# Nanobody mutations against a cupin domain-containing protein

The target is a cupin domain-containing protein from the Terrabacteria group: MMFKKIIIPKEELQFRQDGFDNKYLINEGSRAIGLFAISKNQEIPAQISAQDVCFFIIEGNIEVMLDDKNFNMKEGELLLIPKQTAYTVKMIEDTKFLTVRM

The starting nanobody, numbered sequentially rather than by an antibody scheme: QVQLVESGGGLVQPGGRLRLSCAASGFLFYGATMQWYRQSPGTERELVAAINASRDSTDYGDSVKGRFTISRDNAKTTVYLEMNSLKPEDTATYYCSAQLITPQYWGRGTQVTVSS

Predicted structure:
């Protein structure tokens, strides 16, 4: 429903007091574009995707933890995680980020 | 750990209505987009409806828009699908799903059959 409209991602979600939130711009099984707003110290438990995953930090700071390497990511940074790779995510600060699965 | 249990399926005549429920357990519910998918034999699963944790964002498959309504009760950790004006093409197994980044958590499904 958001085709042909300019989106300002950081304005699409607000931080929740009692959890986190997300909104999907595209969500078609094997491909998705998601927006997330997650408060400091929250964690996303282990995820493994059949698709490659892109993380892009809109604002804030996260740690993405793989089996063999951890990445600290800040605003404007992008990380590509290959398919079939388990990862966890921890919010170092209140963070808004975009994901792409393809 | 995470369990998703669907109920409310059954046999209904065209034009009828059903309400599906999905009882969830675990902390995942409060941070997840909750979804309903459906699958007929010989087809791929398709998204029917989705609702985010704050309930201010909903999405529907084109074929069900205006007829189905997704809702969630966060205190009861339950998601619902209200299905109205049911058609034979709505016949499928309906699955509840929880999605953080991926739709990784699934229920076992409940059958909905629309037949005269």
């Amino acid at each position: 429903m958001m085709f042909k409209k300019i989106i300002i991602p950081k304005e699409e979600l607000q931080f929740r007091q009692d959890g986190f939130d997300n909104k999907y711009l595209i969500n078609e099984g094997s491909r998705a574009i998601g927006l997330f707003a997650i408060s400091k110290n929250q964690e996303i438990p282990a995820q493994i995707s059949a698709q490659d995953v892109c993380f892009f930090i809109i604002e804030g700071n996260i740690e993405v933890m793989l089996d063999d390497k951890n990445f600290n990511m800040k605003e404007g940074e992008l990380l590509l995680i290959p398919k079939q790779t388990a990862y966890t995510v921890k919010m170092i600060e209140d963070t808004k980020f975009l994901t792409v699965r393809m | 750990q995470v369990q998703l249990v669907e109920s409310g399926g059954g046999l209904v005549q065209p034009g009828g209505r059903l309400r599906l429920s999905c009882a969830a357990s675990g902390f995942l519910f409060y941070g997840a987009t909750m979804q309903w998918y459906r699958q007929s034999p010989g087809t791929e699963r398709e998204l029917v409806a989705a609702i985010n944790a704050s309930r201010d964002s909903t999405d529907y498959g084109d074929s069900v828009k205006g007829r189905f309504t997704i809702s969630r009760d966060n205190a009861k950790t339950t998601v619902y699908l209200e299905m109205n004006s049911l058609k034979p093409e709505d016949t499928a197994t309906y699955y509840c799903s929880a999605q953080l980044i991926t739709p990784q958590y699934w229920g076992r499904g409940t059958q909905v059959t629309v037949s005269s």

Every structure and binding effect here is computed, not measured.

## CDR3 and its neighbouring loops

What happens with G31->P, L100->F, I101->L and Q104->Y? In the binder, G31 grazes target F20 and N22, L100 lies against target F20, I44, P45 and Q47, I101 sits among target F36, I44, F55 and Y87, and Q104 hydrogen-bonds to the target backbone.

The variant scores far below the starting design, which remains the incumbent, the best so far. No reliable pose emerges, so no single mutation can be blamed.

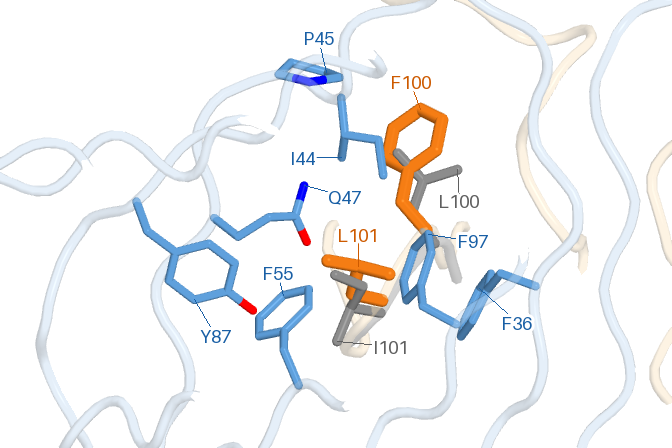
Binder I101->L and L100->F near target F36, I44 and Y87, with old side chains gray, new ones orange and target residues blue. The close-ups each come from a single predicted structure, whose polar contacts are dashed; the text follows the consensus of the predictions, so the two can differ.

How do L100->H and I101->Y fare in those same, largely hydrophobic sites?

Predicted binding is far weaker, and the pose is uncertain. Both mutations add polar groups, which may be costly to bury there.

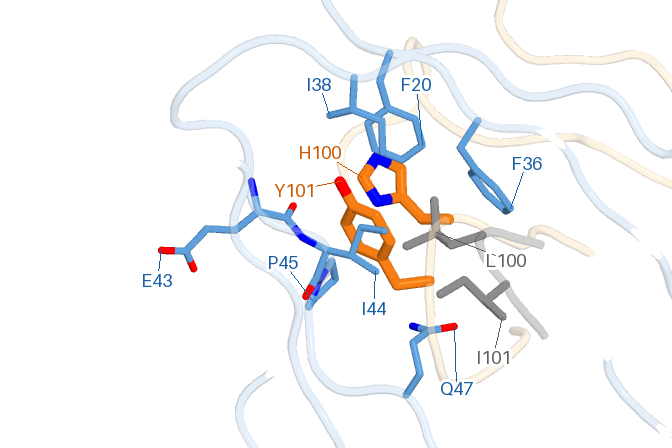
Binder I101->Y and L100->H, laid onto the earlier design's pose, near target F20, F36 and I44.

What about L100->F with D56->G, Q99->T and Q104->D? Binder D56 sits near the like charge of target D21, Q99 hydrogen-bonds to target Y24 and N27, and Q104 bonds to the backbone of target A46 and I48.

This design is expected to be a much weaker binder and cannot be placed with confidence. Like the first round, it changes both L100 and Q104, but the cause is unresolved.

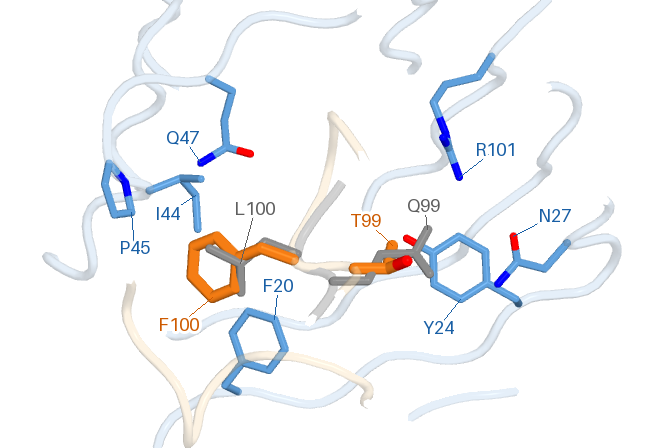
Binder L100->F and Q99->T near target Y24, N27, P45 and Q47.

## CDR1 and the target strand around F20 and N22

Binder T33 hydrogen-bonds to target N22, and binder S54, in CDR2, to target D21. What follows from T33->P and S54->G?

The pair scores far below the incumbent, with no dependable pose. Both mutations remove a hydroxyl and alter backbone flexibility, and either effect could loosen the hold on this strand.

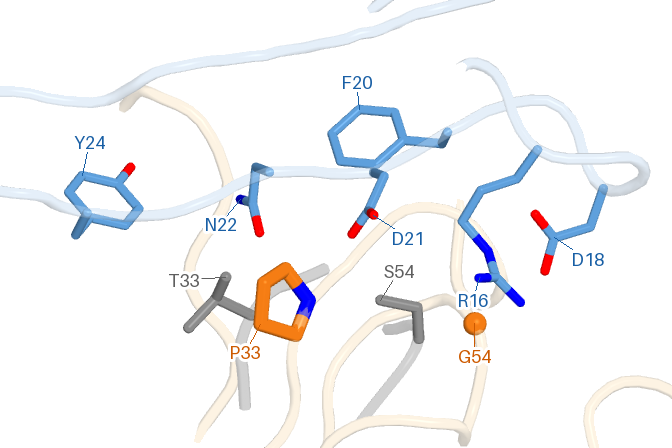
Binder T33->P and S54->G near target D21 and N22.

What do G31->M and L100->V do, given that binder G31 only brushes target F20 and N22 while L100 rests on target F20, I44, P45 and Q47?

Predicted binding is about the same, and the incumbent stays. Binder M31 reaches target F20 and I44, while V100 loses the leucine's packing but keeps its backbone hydrogen bond to target Y24. The gain in one loop may offset the loss in the other.

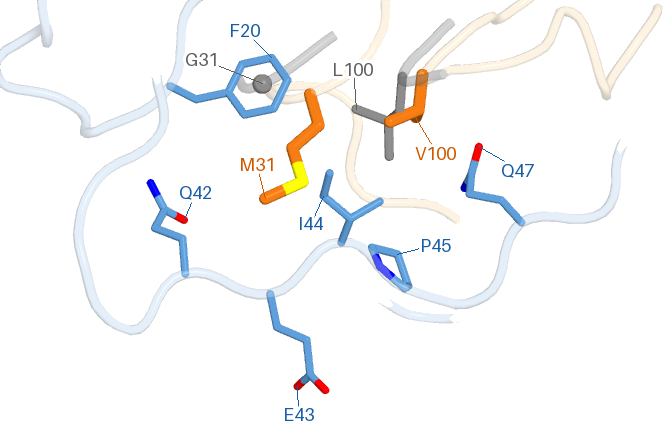
Binder L100->V and G31->M near target F20, I44 and P45.

And if L100->V comes with G31->F at that lightly touching glycine?

The result scores below the incumbent, and its pose is unreliable. Only residue 31 differs from the previous round, suggesting that flexible methionine fits there more easily than a rigid ring.

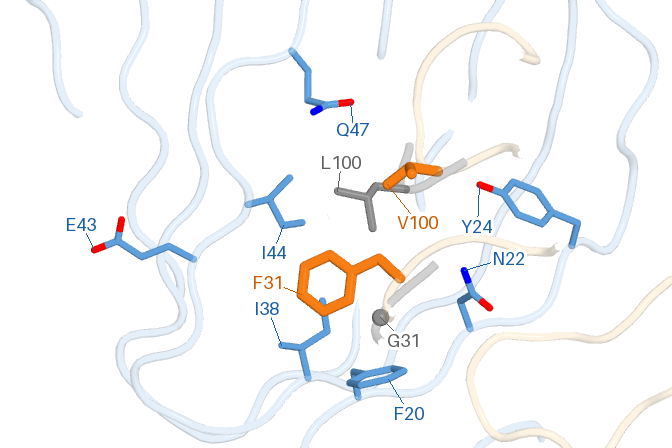
Binder L100->V and G31->F near target F20, N22 and I44.

What comes of Y30->R, G31->M, T33->D and P103->V together? Binder Y30 skims target R16 and F20, G31 skims target F20 and N22, T33 hydrogen-bonds to target N22, and P103, in CDR3, scarcely meets target R101.

Predicted binding is far stronger, and all four mutations pass into a new incumbent. Binder R30 forms a salt bridge with target D18, M31 rests on target F20, D33 keeps the bond to target N22 while touching Y24, and V103 meets target Q47 and S49. The pose also shifts, giving CDR2 further contacts with target R16, F20 and N22. Turning marginal positions into real contacts probably helps, though no mutation can be credited alone.

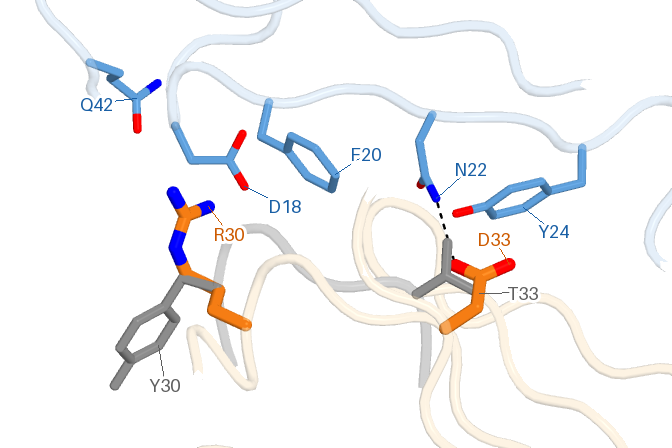
Binder Y30->R and T33->D near target D18, N22 and Y24.

## CDR2 and the start of CDR3

Binder D33 now contacts target N22 and Y24, while S54 hydrogen-bonds to target R16, D21 and N22 and touches F20. How do D33->F and S54->N compare?

They score far below the incumbent. Binder F33 still touches target Y24 but cannot replace the bond to N22, and N54 keeps only a bond to target D21. Binder R55 also loses its salt bridge with target D21. The likely cost is this broken polar network.

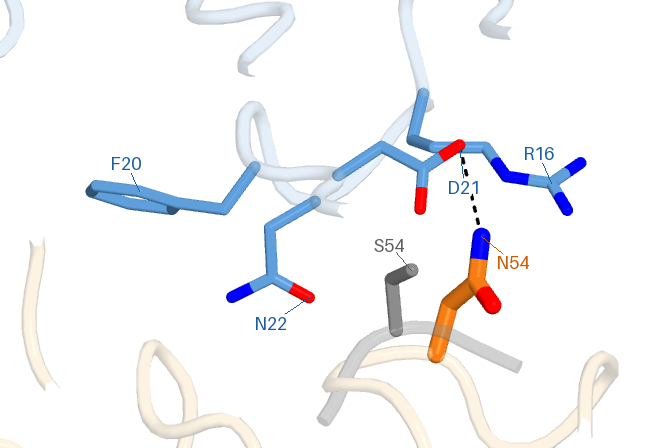
Binder S54->N near target R16, F20, D21 and N22.

What is the effect of L28->F and Q99->D, where binder L28, in CDR1, leans on target P45 and Q99 on target Y24?

The variant is expected to be a weaker binder. Both contacts survive, and D99 adds a hydrogen bond to target N27 and a salt bridge with target R101, so the contacts do not explain the decline. Stripping water from the new charge might cost more than those bonds return.

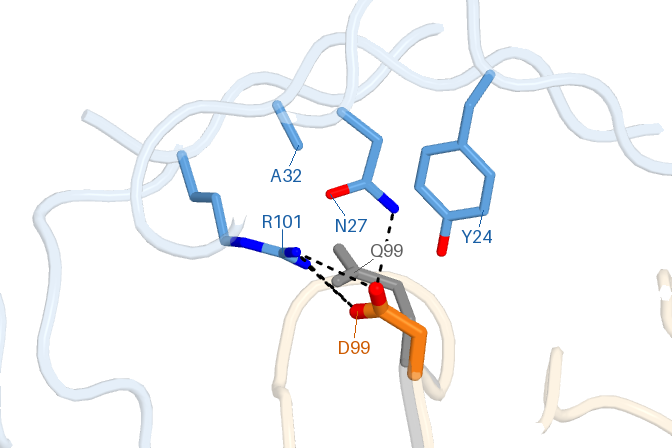
Binder Q99->D near target Y24, N27 and R101.

How does CDR2 respond to S54->W and R55->Y? Binder S54 holds its hydrogen-bond network, and R55 pairs with target D21 and bonds to the backbone of target E12, though it lies near the like charge of target R16.

Predicted binding is much weaker, with no trustworthy pose. Tryptophan may be too large for the serine's site, and tyrosine cannot supply the salt bridge.

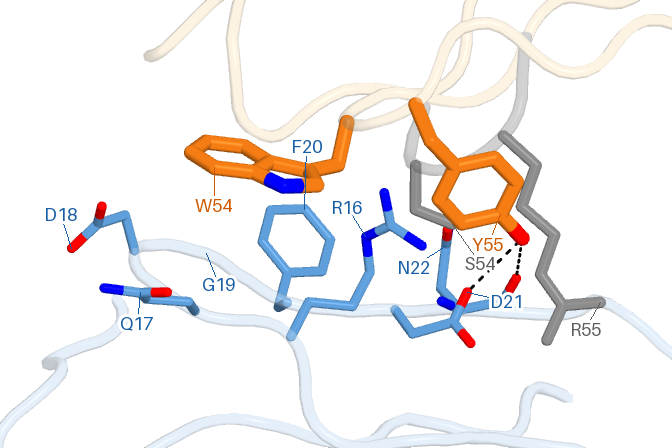
Binder S54->W and R55->Y near target R16, D21 and N22.

What if D33->E accompanies L100->G, I101->V and T102->P? Binder D33 bonds to target N22, the L100 backbone to target Q47, and the I101 backbone to target Y24. I101 also touches target F36, I44 and F97, while T102 hydrogen-bonds to target Q47 and Y87.

This combination scores far below the incumbent. Binder E33 bonds to target N27 instead, and G100 and V101 swap backbone partners. Much of the packing survives, but P102 lacks the threonine's side-chain bonds, and binder N52 lets go of target N22. The lost hydrogen bonds plausibly contribute.

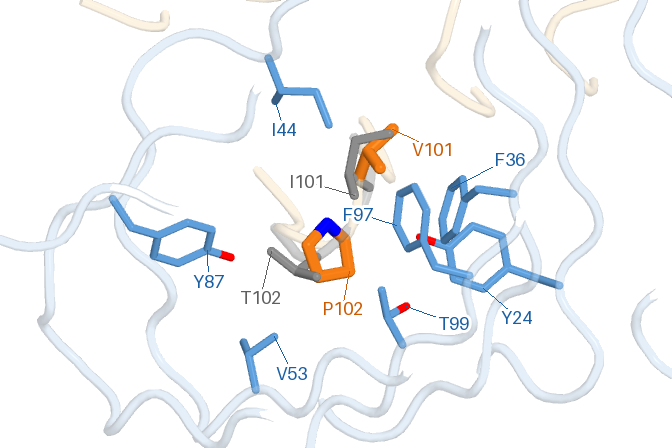
Binder T102->P and I101->V near target F36, I44, V53 and Y87.

Binder Q99 lies against target Y24, and L100 offers just a backbone bond to target Q47. What do Q99->T and L100->F make of these sites?

The design scores above the incumbent and replaces it. Binder T99 keeps target Y24 and adds packing and a hydrogen bond with N27, while F100 spreads over target I44, P45 and Q47. Either gain could be responsible. Both mutations appear in the poorly scoring third round, so their value seems to depend on the pose or the accompanying mutations.

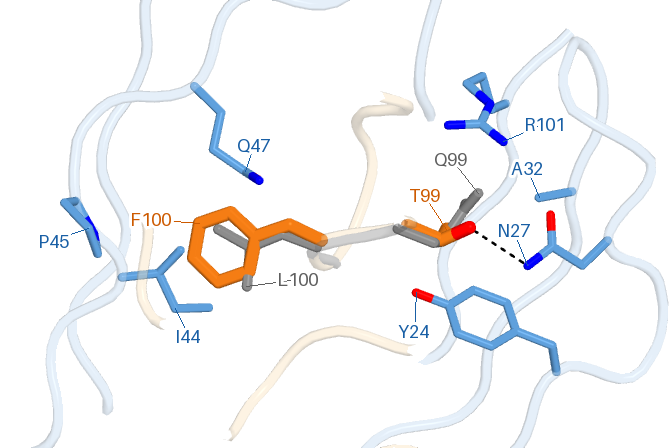
Binder Q99->T and L100->F near target Y24, N27, I44 and P45.

## CDR2 and the tip of CDR3

Where do S54->G and F100->V lead, trimming the binder serine bonded to target D21 and N22 and the ring lying on target I44, P45 and Q47?

The result is expected to be a far weaker binder. Both positions keep their own backbone hydrogen bonds but lose their side-chain contacts, suggesting that at least one of these side chains matters greatly.

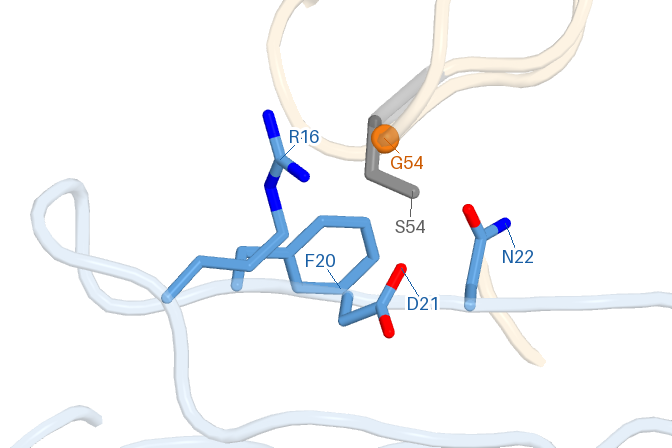
Binder S54->G near target R16, F20, D21 and N22.

What about A53->S, S54->R, F100->T and I101->E? Binder A53 brushes target F20 and N22, S54 and F100 hold the contacts just described, and I101 nestles against target F36, I44 and Q47.

Predicted binding is far weaker, and no convincing pose is found. A charge in the hydrophobic site at 101, crowding at 54 and the missing ring at 100 are all possible causes.

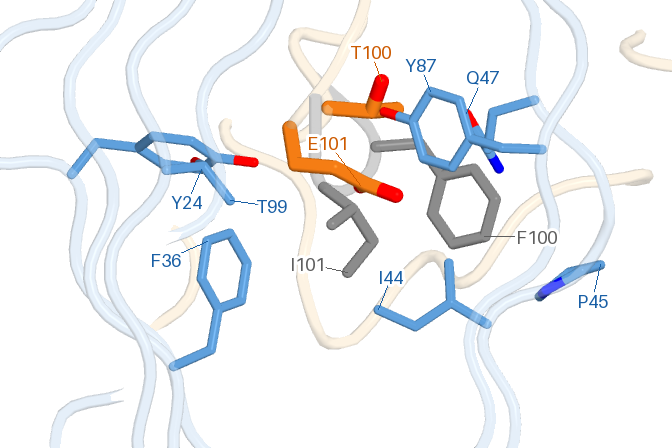
Binder I101->E and F100->T near target F36, I44, P45 and Q47.

How do D56->G and I101->F fare, when binder D56 has no consistent target contact and I101 sits against target F36, I44 and Q47?

Predicted binding is stronger, and both mutations join the incumbent. Binder F101 keeps the same partners, including a backbone bond to target Y24, and G56 still makes no lasting contact. Binder T102 gains backbone bonds to target Q47 and S49, while F100 loses its own to Q47. The ring may fill the site more fully, although removing the charge at 56 could also help.

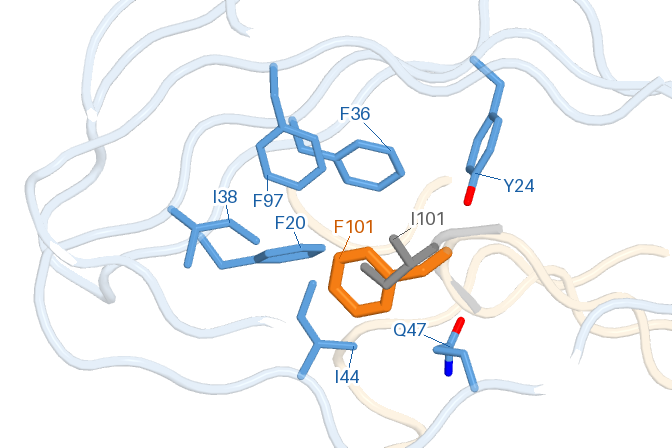
Binder I101->F near target Y24, F36, I44 and Q47.

Binder A53 now rests on target F20, and binder T99 touches target Y24 and hydrogen-bonds to N27. What do A53->T and T99->Y bring?

They score far below the incumbent. Binder Y99 reaches further, to target A32 and R101, but loses the bond to N27, and T53 comes off target F20. Binder D33 and N52 each lose a bond to target N22. The added bulk probably disturbs the fit along this strand.

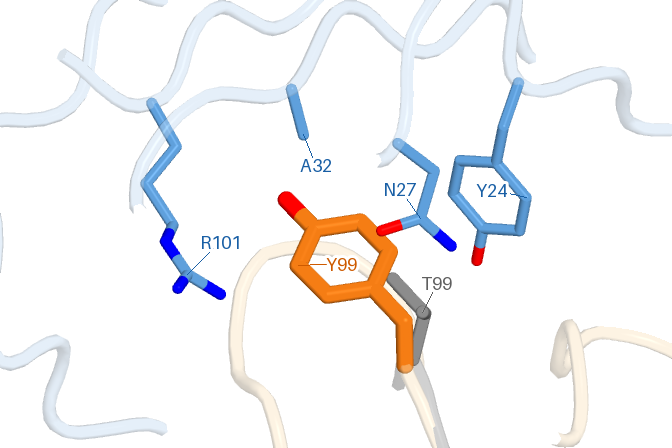
Binder T99->Y near target Y24, N27, A32 and R101.

## The whole interface

The best design carries Y30->R, G31->M, T33->D, D56->G, Q99->T, L100->F, I101->F and P103->V. Its interface is modelled with confidence, and it is expected to be a far stronger binder than the start.

Its sequence: QVQLVESGGGLVQPGGRLRLSCAASGFLFRMADMQWYRQSPGTERELVAAINASRGSTDYGDSVKGRFTISRDNAKTTVYLEMNSLKPEDTATYYCSATFFTVQYWGRGTQVTVSS

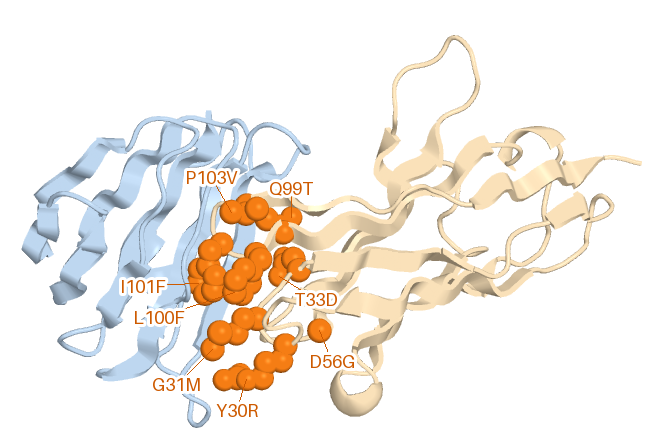
The final complex, with the target pale blue, the binder pale orange and side chains that differ from the start as orange spheres.

What does this target want from a binder?

In the final pose, the predictions favor phenylalanines at binder positions 100 and 101, covering target F36, I44, P45 and Q47. Threonines flank them, with binder T99 bonding to target N27 and T102 to target Q47 and Y87.

Along the target strand from F20 to Y24, they favor compact polar residues: binder D33, N52 and S54 bond to target N22, and S54 also bonds to target D21, which pairs with binder R55. Flexible M31 and small A53 on the binder cover target F20.

The predictions argue against replacing binder S54, adding bulk at 33 or 53, putting aspartate or tyrosine at 99, or putting polar side chains at 100 and 101. These cautions come from combined mutations, so each is an inference. Extra contacts in one place appear to be worth little when they come at the cost of the hydrogen bonds around target D21 and N22.